Interviewer: The target is a bacterial flavodoxin: MKILVVFYSWKGKTRLVASSISKVLGADLKEIKEIEERRGPFSFLSAGYSAARGECSKIKPFDFKLEAYDLIFLGTPVWAMRPAPAVNAFISKAKLKGKKFVLFATMGIFGGKKTISIVKEMIEAKQGRVVSSFIVIKTGGVKREEMIRRAEEIAKKFIKQGRKEVR

The starting binder is a nanobody: QVQLQESGGGLVQAGGSLRLSCAASGTTFKIIVMGWYRQAPGKERELVAGISLNGITEYADSVKSRFTISRDNAKNTVYLQMNSLKPEDTAVYYCAARISTDKYKDYWGQGTQVTVSS

Computed backbone of the complex, before any changes:
């Protein structure tokens, strides 16, 4: 089984989760990067506004050829109860028909379930299949080591269960 | 070019109130966020409050219960109602706006002085 982890991260928390999962799974790791850095006045508020509207941000060149992978993990931070605009852009541009996905969201306080539901709908509209999902909490004083541990536990459980379901 | 015009600053005693206004002109693009930063002598410029085109707000912890931001989207104008003012609120208050075009574009006003005496 060949697995790919695709993700967008702004402040590094989603990257931490994605890289931890990739290590446990022996998966390839690809980061979606935006052309414009999100800095300047009100960057949190403008990011939330864009996410709330379902906007697609401009992303740097990305290899959208997914044919080599049996399963794709797709990760997003939760912004305004929505996926990040860079993830919307990836989904809009990628060829998803017949591809299997595991979705994950990094969540502050709430909105993870809503975000997952929205990403699932977008993938399914393009004839992709979502086989599982999970949420990782990133606030409340959660330290780097604890986030790594949580991500690793989820990936280990997936190895035990998820490979049966994908087959 | 976008211009931001602040008004409403001045001198006030502790416990008093002021209302700042900032009007944006010179663009047909949507101003997706407007709000206020402030800079006290010897300190870095810091967020005070911001408000998005769809009404979502952000406040610095130090002002949450005392300051209220609002905007009139038809006039591209943002307001900051500042109540229960403290000497620590003394600063130059800068209006800021973010416009979404092909790239994010940020604009700053010239600033208005707010002085709170004890």

Where do they meet?

Designer: At a helical patch where target Pro41, Phe42, Leu45 and Tyr49 contact the nanobody's three CDR loops and its framework. All structures and outcomes here are predicted, not measured. Numbering is sequential along each chain, with no antibody scheme.

Interviewer: What happens with p.Ile51Pro in CDR2, where isoleucine only grazes target Leu45?

Designer: A large predicted loss, with no reliable binding pose. Proline restricts the backbone and lacks an amide hydrogen, so it may distort the strand.

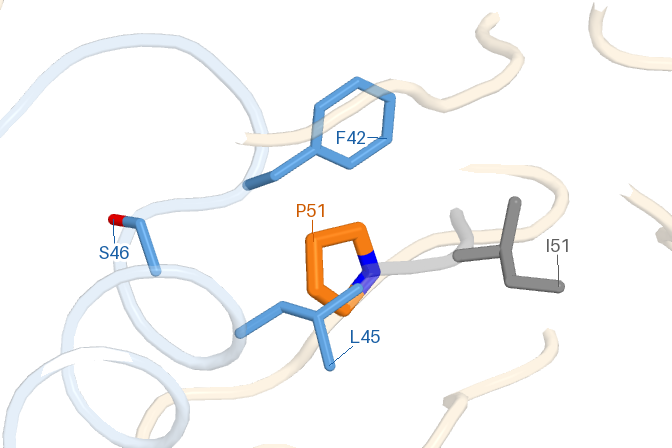
The p.Ile51Pro edit, old side chain gray and new orange, with target Phe42, Leu45 and Ser46 in blue. Throughout, dashed lines are the polar contacts of just the one model drawn; the text counts only contacts that most of the models share.

Interviewer: And p.Gly50Phe? That CDR2 glycine brushes target Phe42 and Leu45.

Designer: Predicted binding is weaker, and the pose is uncertain. A ring probably crowds the space those target side chains occupy.

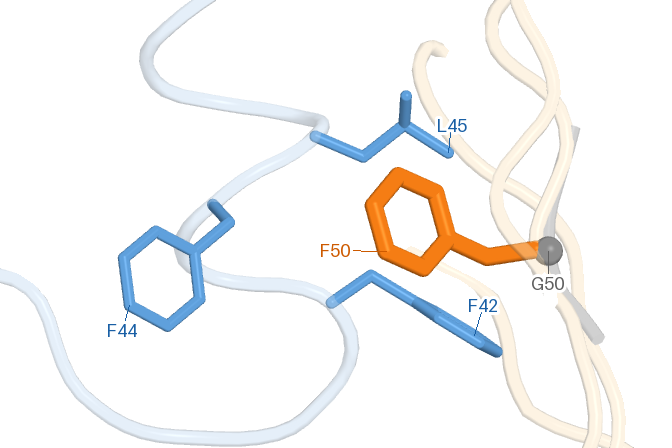
The p.Gly50Phe edit with target Phe42, Phe44 and Leu45.

Interviewer: What about p.Gly35Pro in CDR1, where glycine lightly touches target Phe42?

Designer: Predicted binding is much weaker, and no dependable pose emerges. Proline may disrupt the strand beneath that ring.

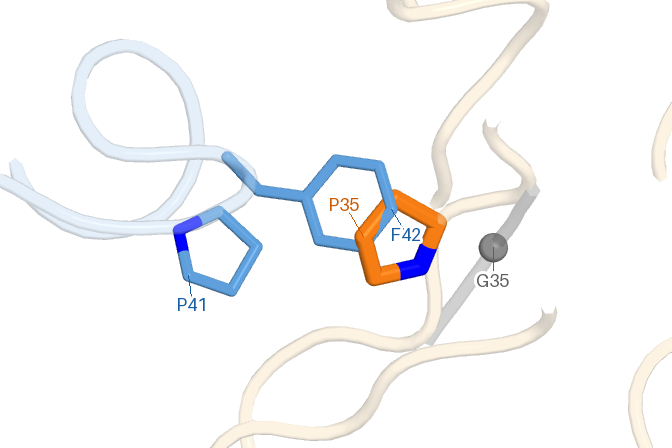
The p.Gly35Pro edit with target Pro41 and Phe42.

Interviewer: Binder Leu53 in CDR2 rests against target Tyr49. What does p.Leu53Met do?

Designer: It brings a large predicted loss and no convincing pose. The contacts don't explain why so mild a swap costs so much. The starting design remains the current lead.

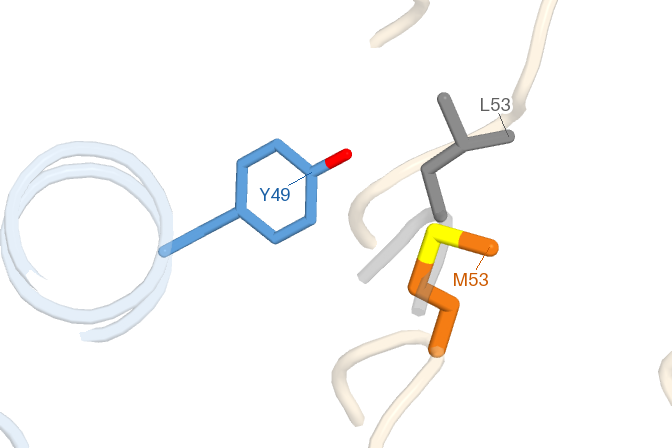
The p.Leu53Met edit with target Tyr49.

Interviewer: Take p.Leu53Arg/p.Asp102Phe/p.Tyr104Asn. Besides that leucine, it replaces a CDR3 aspartate grazing target Lys58 and a CDR3 tyrosine hydrogen-bonded to target Arg38.

Designer: A predicted gain makes this variant the current lead. Binder Arg53 still lies against target Tyr49, and binder Phe102 meets target Glu55, Cys56 and Ser57. Binder Asn104 hydrogen-bonds to the backbone of target Glu37 and Arg39, also leaning on the latter. The binder's unchanged Thr101 now touches target Ser50 and hydrogen-bonds to target Glu55. Broader CDR3 contact may explain the gain, but no single edit can take the credit.

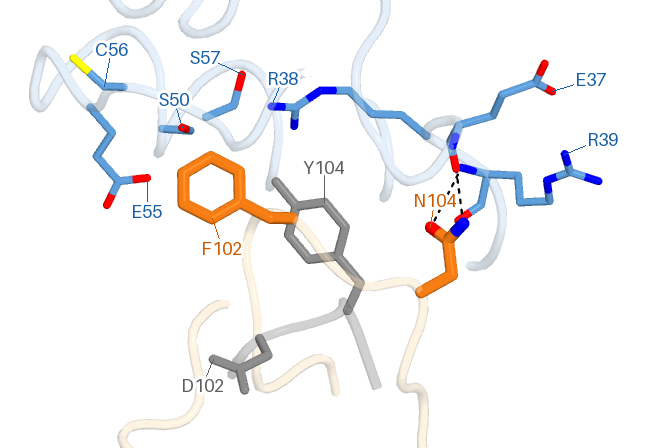
The p.Asp102Phe/p.Tyr104Asn edits with target Glu37 to Arg39, Ser50 and Glu55 to Ser57.

Interviewer: On that background, p.Arg53Trp/p.Ile56Phe/p.Asn104Gln? The old residues contact target Tyr49, Leu45 and the loop around Arg39, respectively.

Designer: Predicted binding falls sharply, with no trustworthy pose. Two bigger aromatics might crowd CDR2, or glutamine might overshoot the backbone hydrogen bonds. The effects can't be separated.

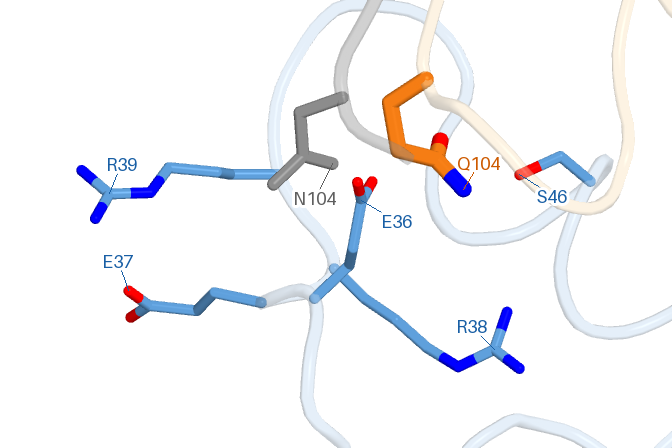
The p.Asn104Gln edit with target Glu36 to Arg39 and Ser46.

Interviewer: And p.Gly50Leu/p.Ser52Asn/p.Lys103Leu? In CDR2, the glycine skims target Phe42 and Leu45, and the serine skims target Leu45 and Tyr49. The CDR3 lysine just reaches target Glu36.

Designer: A large predicted loss, leaving the pose unresolved. Crowding at binder position 50 would fit the phenylalanine result, though either other edit could contribute.

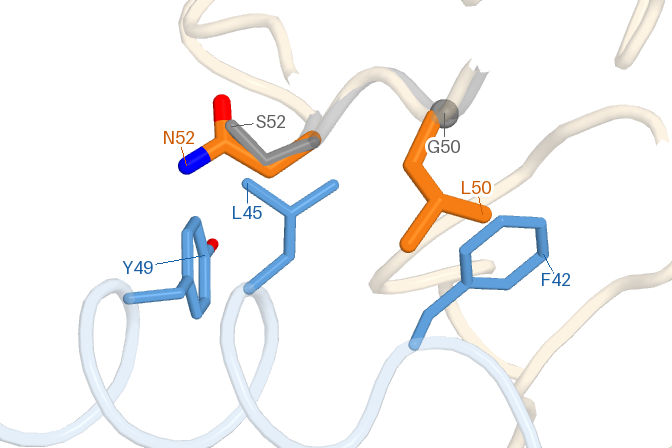
The p.Gly50Leu/p.Ser52Asn edits with target Phe42, Leu45 and Tyr49.

Interviewer: What about p.Phe102Met, replacing the ring against target Glu55, Cys56 and Ser57?

Designer: Predicted binding is weaker. Methionine touches target Ser57 and Lys58 instead. A flexible chain probably covers this loop less well than a flat ring.

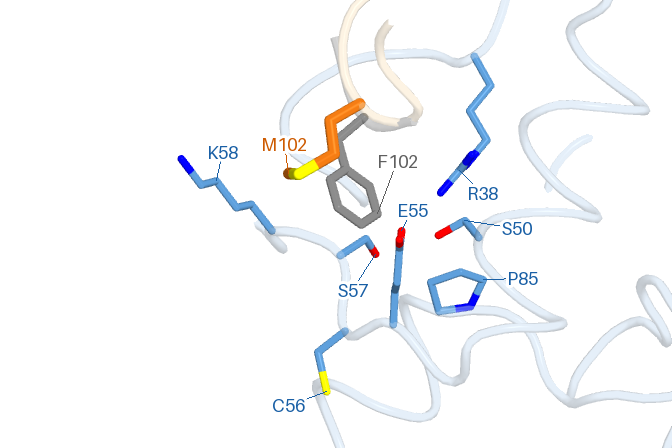
The p.Phe102Met edit with target residues including Glu55 to Lys58.

Interviewer: How does p.Gly50Ile fare, at the glycine beside target Phe42 and Leu45?

Designer: It gives a predicted loss. Isoleucine contacts target Phe42, but the nanobody shifts. Despite new backbone hydrogen bonds to the target, binder Ile32, Val33 and Tyr37 lose their packing against target Tyr49, Ser46 and Phe42, respectively. Added bulk seems to displace useful contacts.

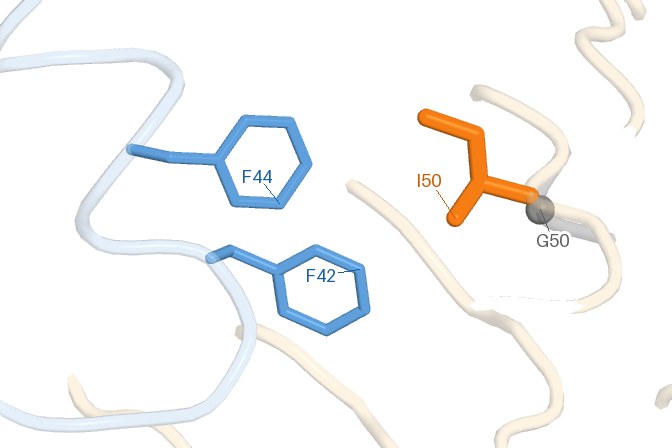
The p.Gly50Ile edit with target Phe42 and Phe44.

Interviewer: And p.Phe102Tyr, adding a hydroxyl to the ring that covers target Glu55 to Ser57?

Designer: Predicted binding weakens. Tyrosine rests only on target Lys58, perhaps because its hydroxyl is hard to accommodate in the original spot. Phenylalanine stays.

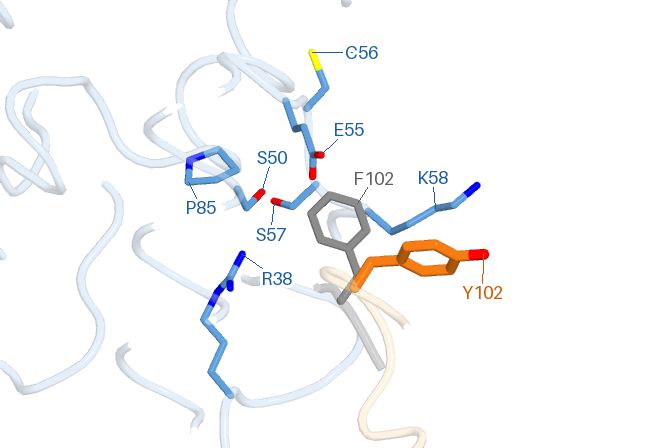
The p.Phe102Tyr edit with target residues including Glu55 to Lys58.

Interviewer: Binder Glu58 in CDR2 lies against target Leu45. What comes of p.Glu58Ala?

Designer: Predicted binding is stronger, so the edit joins the current lead. Alanine keeps that contact, and a small nonpolar group plausibly suits leucine better than a charge does. Elsewhere, binder Leu47 gains contact with target Pro41 as binder Asp106 loses it. Binder Arg98 now touches target Phe42 and trades hydrogen bonds to target Pro41 and Ser46 for one to Ser43.

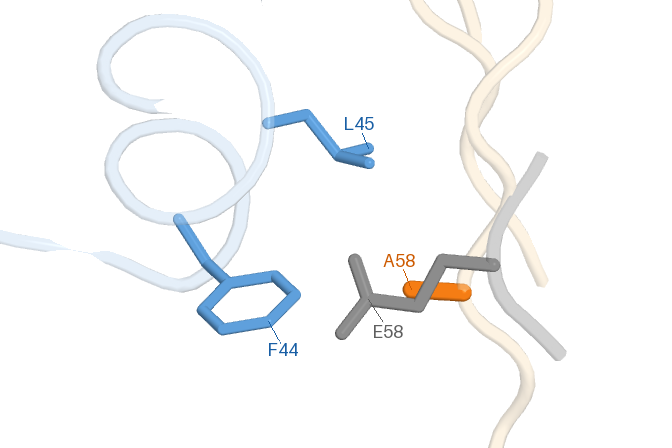
The p.Glu58Ala edit with target Phe44 and Leu45.

Interviewer: What about p.Ser100Gly in CDR3? The serine only grazes target Ser46.

Designer: A predicted loss. Glycine makes no consistent target contact, and binder Thr101 loses its backbone hydrogen bond to target Arg38. Extra flexibility may loosen the loop.

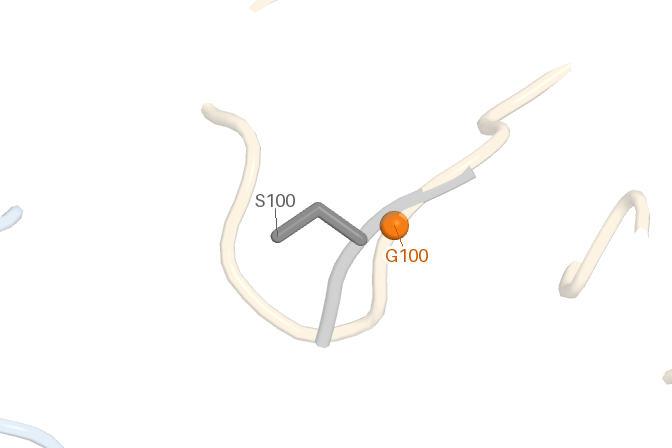
The p.Ser100Gly edit, with no target residue near enough to draw.

Interviewer: Consider p.Gly50Arg/p.Ser100Asn/p.Phe102Tyr. The glycine brushes target Phe42 and Leu45, the serine brushes target Ser46, and the phenylalanine now sits against target Lys58.

Designer: Predicted binding is far weaker. The arginine meets target Phe42 and Phe44, while neither new CDR3 residue holds a contact. The pose moves, adding contacts around target Pro41 but pulling binder Ile32 off target Ser46 and Tyr49. This resembles the p.Gly50Ile shift, although the cause isn't isolated.

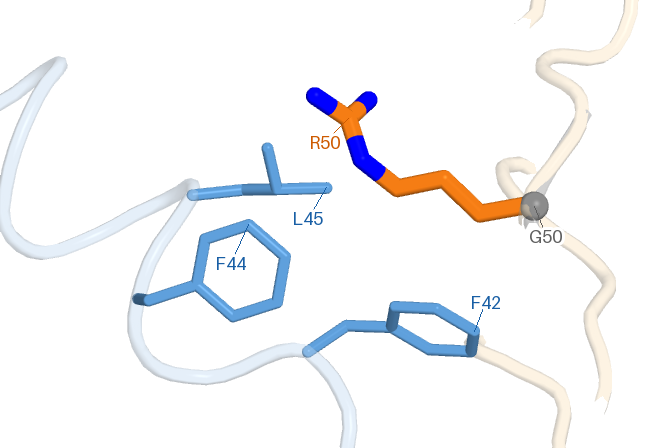
The p.Gly50Arg edit with target Phe42, Phe44 and Leu45.

Interviewer: And p.Ile32Met, at the CDR1 residue against target Ser46 and Tyr49?

Designer: The predicted loss is large, and no reliable pose remains. Isoleucine's compact, branched shape may fit this helix face better.

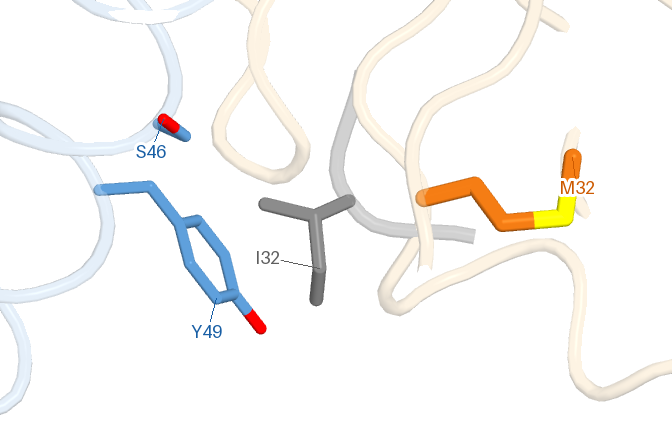
The p.Ile32Met edit with target Ser46 and Tyr49.

Interviewer: What does p.Ile51Phe do, where isoleucine hardly reaches target Leu45?

Designer: It weakens predicted binding. The contact stays marginal, so it offers no explanation. Since proline also loses here, isoleucine may be supporting the shape of CDR2.

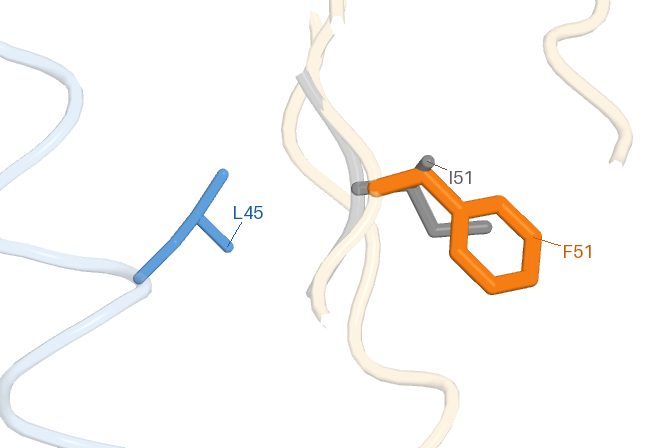
The p.Ile51Phe edit with target Leu45.

Interviewer: And p.Ile56Met in CDR2, where isoleucine leans on target Leu45?

Designer: A predicted gain, and the edit is kept. Methionine contacts target Gly48 and Tyr49 instead. Its longer, unbranched chain probably reaches the space that glycine leaves on the helix.

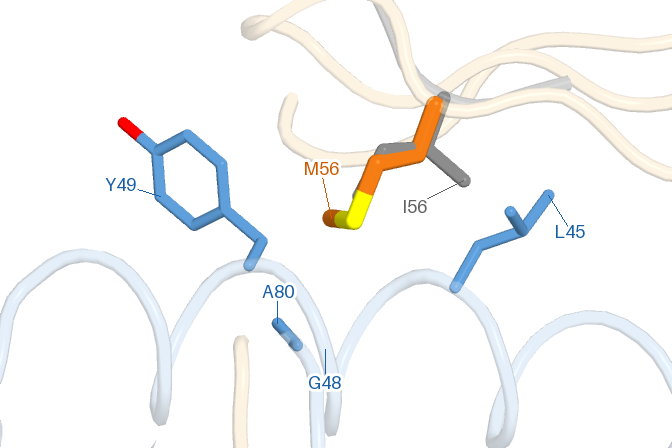
The p.Ile56Met edit with target Leu45, Gly48, Tyr49 and Ala80.

Interviewer: Which design comes out best overall?

Designer: The one carrying p.Leu53Arg/p.Ile56Met/p.Glu58Ala/p.Asp102Phe/p.Tyr104Asn, with a confidently modelled interface and much stronger predicted binding than the start: QVQLQESGGGLVQAGGSLRLSCAASGTTFKIIVMGWYRQAPGKERELVAGISRNGMTAYADSVKSRFTISRDNAKNTVYLQMNSLKPEDTAVYYCAARISTFKNKDYWGQGTQVTVSS

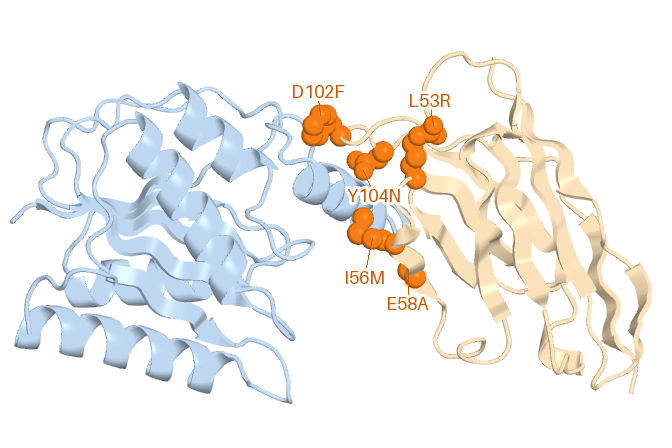
The whole final complex, target pale blue and binder pale orange, with side chains that differ from the start as orange spheres.

Interviewer: So what does this target want from a binder?

Designer: The predictions favor close, mostly nonpolar packing along its helix. Binder Val33, Tyr37, Leu47, Ala96 and Arg98 surround target Phe42, and a small, uncharged binder Ala58 suits target Leu45. Target Tyr49 is met by the binder's branched Ile32 and flexible Met56, along with its Ser52, Arg53 and Asn54.

Beside the helix, they favor short polar side chains in CDR3. Binder Thr101 hydrogen-bonds to target Arg38 and Glu55, and binder Asn104 to target Glu36, Ser43 and the nearby loop backbone. At binder position 102, phenylalanine is preferred to methionine or tyrosine, although it is not among the final design's firm contacts.

In the binder, they disfavor bulk at Gly50, proline at 35 or 51, phenylalanine at 51 and glycine at 100. Even conservative swaps depend on their location: methionine brings a predicted gain at 56, but large predicted losses at 32 and 53.